The target is a DUF4279 domain-containing protein from Pseudomonadaceae, possibly one domain of a longer chain. The binder is a nanobody, numbered sequentially rather than by an antibody scheme.

Target sequence: MTSTVLVRLIVDTDSEKDMPATEVAAAVSRDFYHPEILDELIREVFNSALEKRYVAQISGLKKLKPEVGVSIRSDEGIRPSFHLSWETLCLISEAGAELDFDPYVF

Starting nanobody: QVQLVESGGGLVQAGGSLRLSCAASGFTNGPYSVWWYRQAPGKEREWVAAIFILSGATWYADSVKGRFTISRDNAKNTVYLQMNSLKPEDTAVYYCNVVRALGGGDADNYWGQGTQVTVSA

The site is mostly helical, comprising the target's R43, F46, N47, L50, E51, V55, I58 and S59, along with E87, T88, C90, L91, E94 and A95. A loop contributes G60 through K63. All structures and binding effects here are model predictions, not experimental findings.

## F52Y/S55K

What happens when F52Y and S55K enter the binder's CDR2 together? Predicted affinity falls sharply. In the starting design, F52 rests against the target's L91, E94 and A95, while S55 touches C90 and L91 and hydrogen-bonds to E94. The mutant has no reliable pose. The added hydroxyl or the long lysine may crowd this patch, but the pair cannot tell us which.

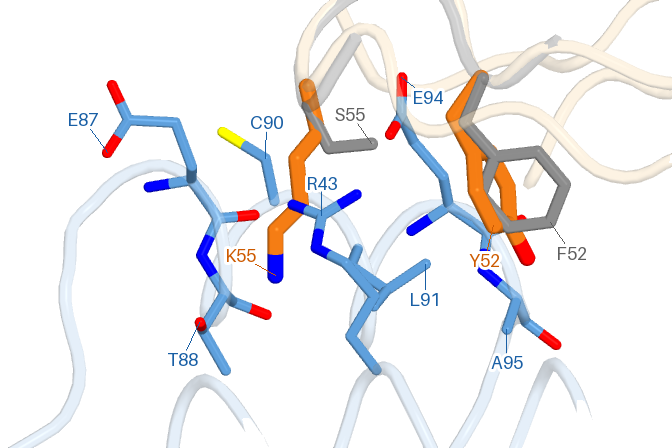
F52Y/S55K laid onto the earlier pose near the target's C90, L91, E94 and A95, with old side chains gray, new ones orange and target residues blue. Dashes in these pictures mark polar contacts in a single prediction; a bond that most other predictions lack is treated as absent in the text.

## A107S

Does A107S, in CDR3, make a difference? Predicted affinity hardly moves. Alanine only grazes the target's G60, whereas serine hydrogen-bonds to its backbone. The binder's W35 and Y37 also gain contact with the target's I58 and L61, respectively. The new bond may merely replace one with water, and the edit is not kept.

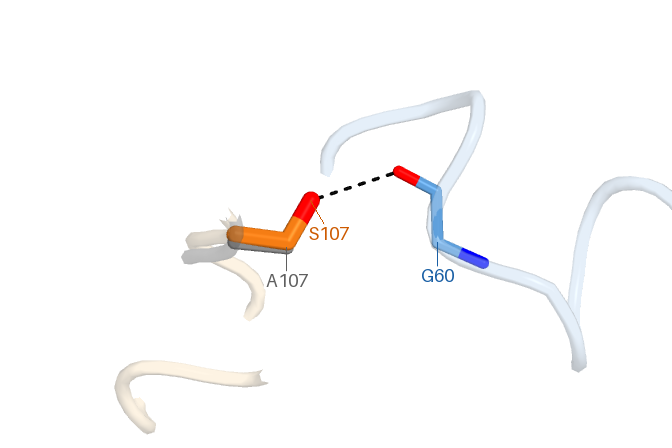
A107S beside the target's G60.

## I53V

What does trimming CDR2 with I53V do? It leaves predicted affinity about level. Both residues hydrogen-bond to the target's E94 through their backbone, which probably explains why the lost carbon matters little. The binder's W35 again reaches the target's I58 without evident benefit, and I53 stays.

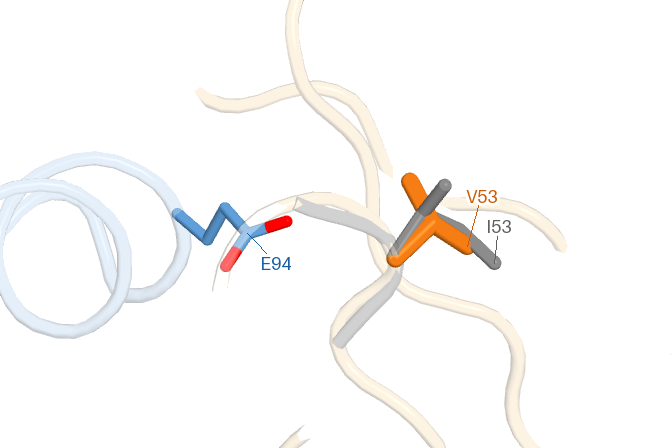
I53V near the target's E94.

## F52K

How does the CDR2 edit F52K fare? There is a steep fall in predicted affinity. Lysine might seem a good partner for the target's acidic E94, but the phenylalanine it replaces also covers nonpolar L91 and A95. No dependable pose emerges, suggesting that this surface needs the hydrophobic ring more than an opposite charge.

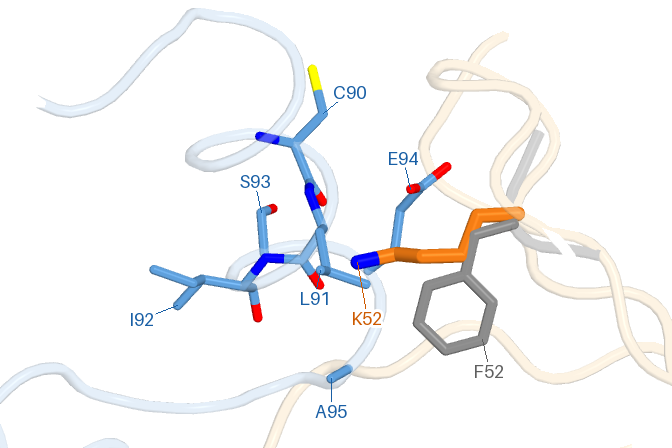
F52K laid onto the earlier pose near the target's L91, E94 and A95.

## A57S

What comes of adding a hydroxyl to CDR2 with A57S? Predicted affinity is essentially unchanged. Alanine lies just within reach of the target's R43 and L91, and serine makes a hydrogen bond to R43. As at binder position 107, an extra bond brings no clear gain, so the starting design remains the best design so far.

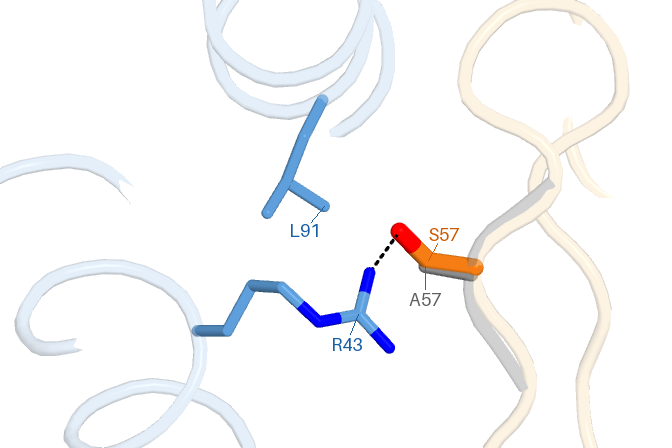
A57S with the target's R43 and L91.

## S55W/N97I

And if S55W in CDR2 is paired with N97I in CDR3? Predicted affinity falls a long way, and the model cannot place the binder with confidence. S55 sits against the target's C90, L91 and E94, while N97 only brushes L61. Tryptophan may be too bulky for the serine's space, though the isoleucine could also be responsible.

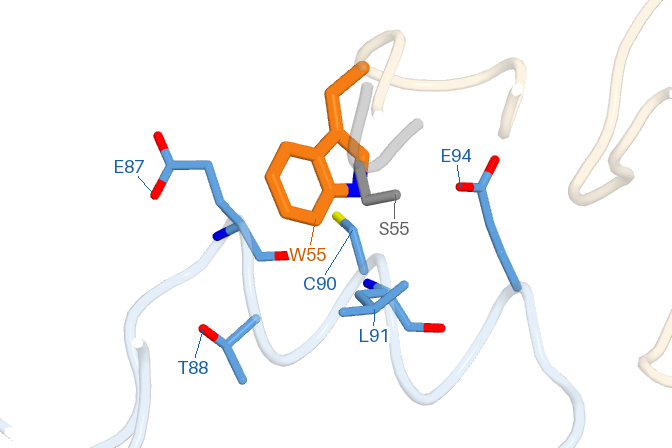
The S55W edit among the target's E87, C90, L91 and E94.

## Y32K/S55A

Where does Y32K in CDR1, combined with S55A, lead? Predicted affinity rises, and this becomes the best design so far. Y32 scarcely reaches the target's E94, but K32 lies against it, bringing positive charge near the acid. A55 gives up serine's side-chain hydrogen bond to E94 while retaining the backbone bond and the packing on C90 and L91, a nonpolar setting that may suit a methyl group.

Elsewhere, the binder's W35 meets the target's I58, and the binder's V99 settles against the target's S59 and L61. Both edits carry forward, and neither can be credited alone.

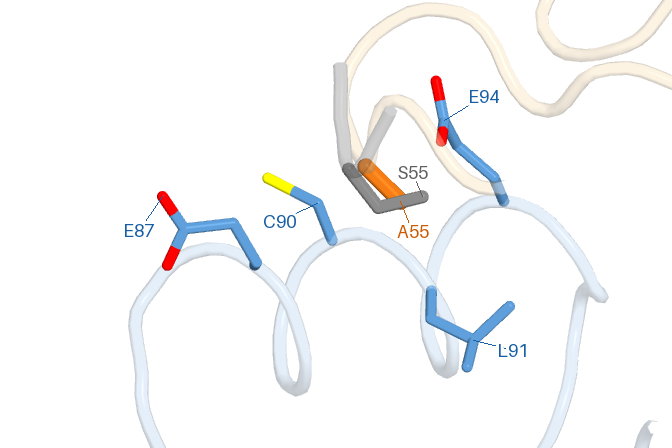
The S55A edit beside the target's C90, L91 and E94.

## V99S

What is the effect of V99S in CDR3? Predicted affinity falls. Valine nestles against the target's S59, G60 and L61, whereas serine keeps only a faint contact with S59. The smaller, polar side chain apparently leaves this loop poorly covered, so V99 stays.

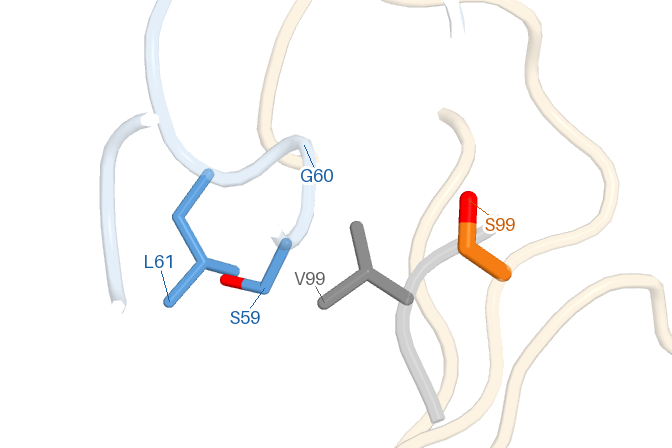
V99S facing the target's S59, G60 and L61.

## L54R

How does CDR2 respond to L54R? The mutant suffers a large fall in predicted affinity. Leucine lies on the target's C90 and E94 and bonds to E94 through its backbone; with arginine, no convincing pose is found. Despite the nearby acid, a long, charged side chain seems a poor substitute for compact hydrophobic packing.

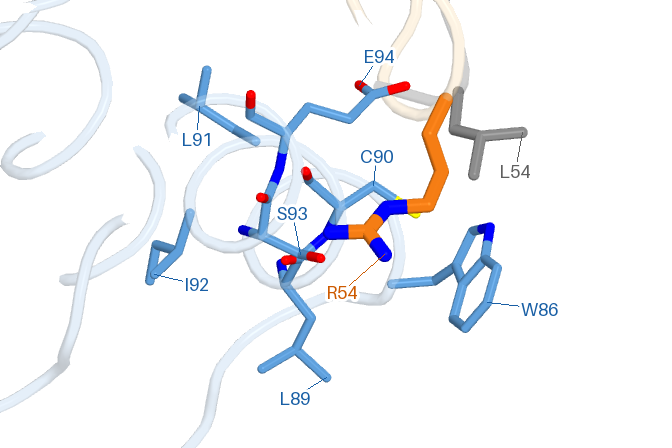
L54R laid onto the earlier pose near the target's C90, S93 and E94.

## N109R

What about arginine in CDR3, through N109R? Predicted affinity falls heavily. N109 rests on the target's L61, but R109 only skims L61 and S59. The binder's V99 also loses its hold on the target's S59, G60 and L61. Arginine probably disturbs how CDR3 sits, sacrificing a neighbor's packing along with its own.

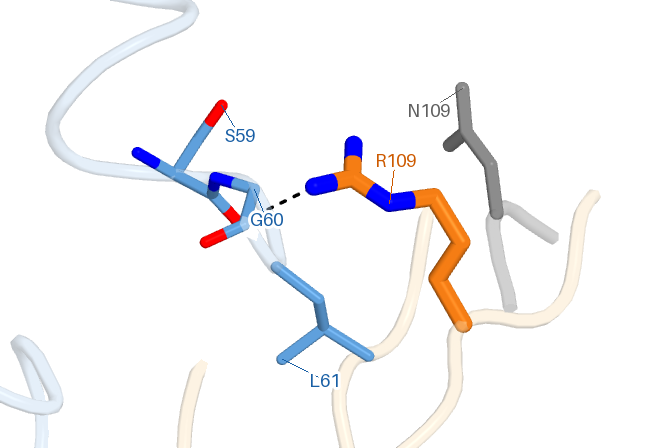
N109R near the target's S59, G60 and L61.

## A57M

What does the longer side chain of A57M bring to CDR2? It brings a rise in predicted affinity, and the edit joins the best design so far. Where alanine just reaches the target's R43, methionine lies against R43, E87 and L91. Its flexible, nonpolar chain can cover leucine and the carbon stems of charged residues. Since serine made no difference here, filling space appears more useful than adding a hydrogen bond.

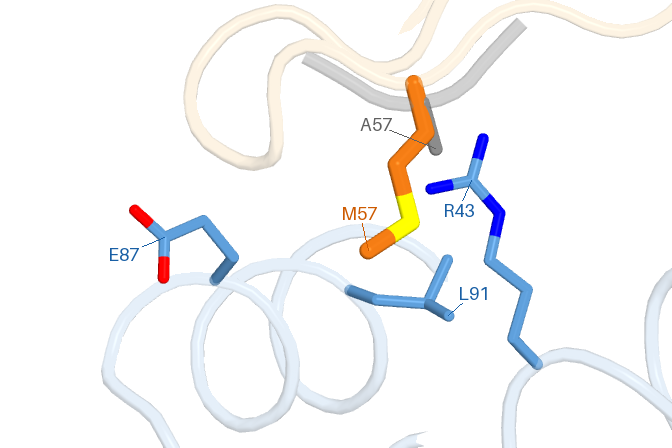
A57M with the target's R43, E87 and L91.

## A55I

Does A55I, also in CDR2, behave the same way? No, predicted affinity falls dramatically. Alanine sits against the target's C90 and L91, with its backbone bonded to E94, and isoleucine yields no trustworthy pose. This edit stands alone, so position 55 itself is responsible. There is probably too little room for a branched side chain.

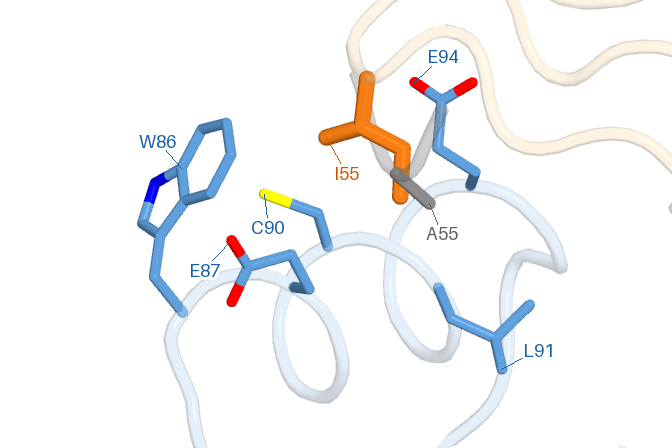
A55I among the target's C90, L91 and E94.

## L54F

What follows from putting a ring into CDR2 with L54F? Predicted affinity falls by a wide margin. Phenylalanine preserves leucine's contacts with the target's C90 and E94, including the backbone bond, so local contacts do not explain the result. The losses lie elsewhere: the binder's Y37, W47 and M57 part from the target's V55, L50 and E87, respectively. The ring may subtly alter how the whole nanobody sits.

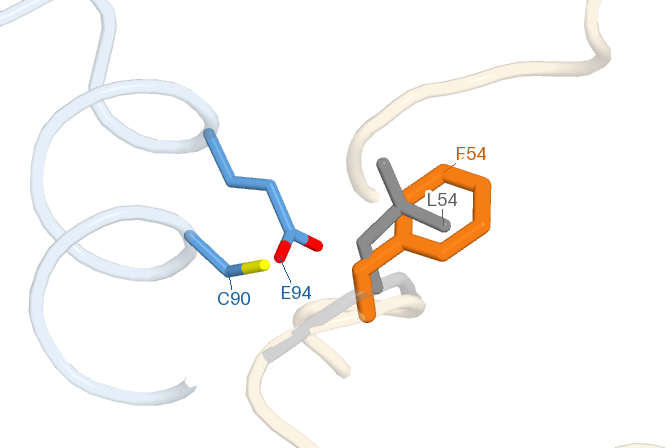
L54F beside the target's C90 and E94.

## L54K

How does L54K do at the same position? Again predicted affinity falls steeply. Lysine makes no lasting target contact, forfeiting leucine's packing and backbone bond, and the pose shifts. The binder's W59 loses a hydrogen bond to the target's N47, and the binder's V99 leaves the target's S59 and G60. Taken with arginine and phenylalanine, this suggests that leucine's shape matters as well as its nonpolar character.

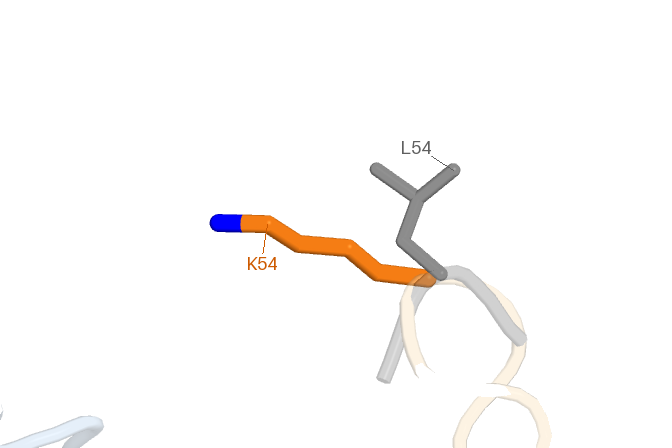
L54K with the old binder laid onto the new pose, where no target residue is close enough to be drawn.

## W59Y

What results from exchanging CDR2 aromatics with W59Y? Predicted affinity rises, giving a new best design so far. Tryptophan hydrogen-bonds to the target's N47 and lies against N47, L50 and L91. Tyrosine bonds instead to the backbone of R43 and contacts R43, F46, N47 and L50. Its narrower ring seems to fit this helix better, with the hydroxyl placed to reach the main chain.

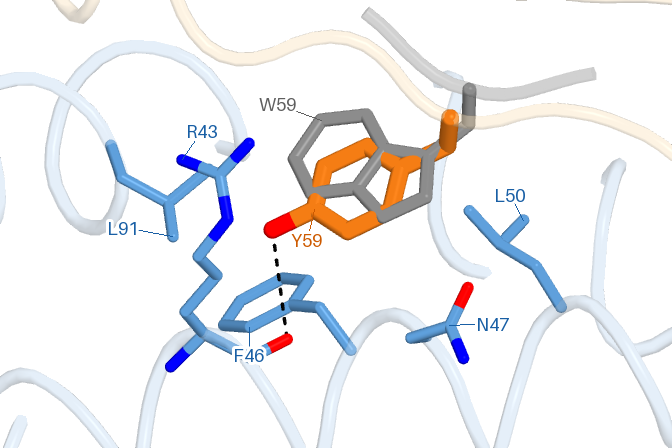
W59Y with the target's R43, F46, N47, L50 and L91.

## A55M

What happens with an unbranched side chain in CDR2, as in A55M? Predicted affinity falls drastically. Alanine's fit against the target's C90, L91 and E94 gives way to an uncertain pose. Flexibility does not rescue the larger residue, which points to size as the limit here.

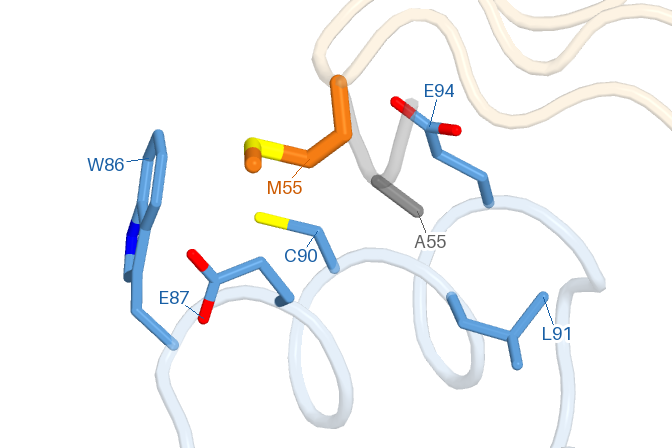
A55M among the target's C90, L91 and E94.

## What this target wants

The best design overall carries Y32K/S55A/A57M/W59Y. Its predicted affinity is far above that of the start, and its interface is modelled with confidence.

Final nanobody: QVQLVESGGGLVQAGGSLRLSCAASGFTNGPKSVWWYRQAPGKEREWVAAIFILAGMTYYADSVKGRFTISRDNAKNTVYLQMNSLKPEDTAVYYCNVVRALGGGDADNYWGQGTQVTVSA

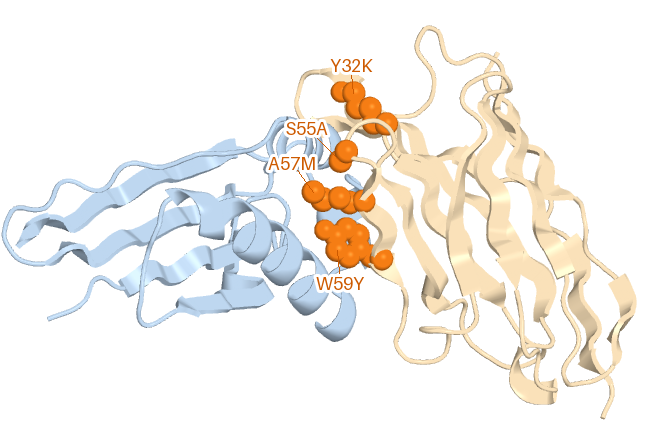
The final complex, with the target pale blue, the binder pale orange and side chains that differ from the start as orange spheres.

The predictions favor a closely fitted CDR2 over the target's C90, L91 and E94: phenylalanine at binder position 52, leucine at 54 and a very small residue at 55, with backbone bonds from 53 through 55 to E94. Alanine at 55 is favored together with lysine at 32. Toward the target's R43, they favor a long nonpolar side chain at binder position 57 and tyrosine at 59.

In CDR3, V99 and N109 are worth keeping against the target's L61. The binder's W35, Y37 and W47 cover the patch around the target's L50 and V55, and its K65 forms a salt bridge with the target's E51, though none was edited.

The predictions argue against bulk at binder position 55, a ring at 54, serine at 99, and positive charge at 52, 54 or 109. At this site, they generally reward well-fitted packing more than an extra hydrogen bond.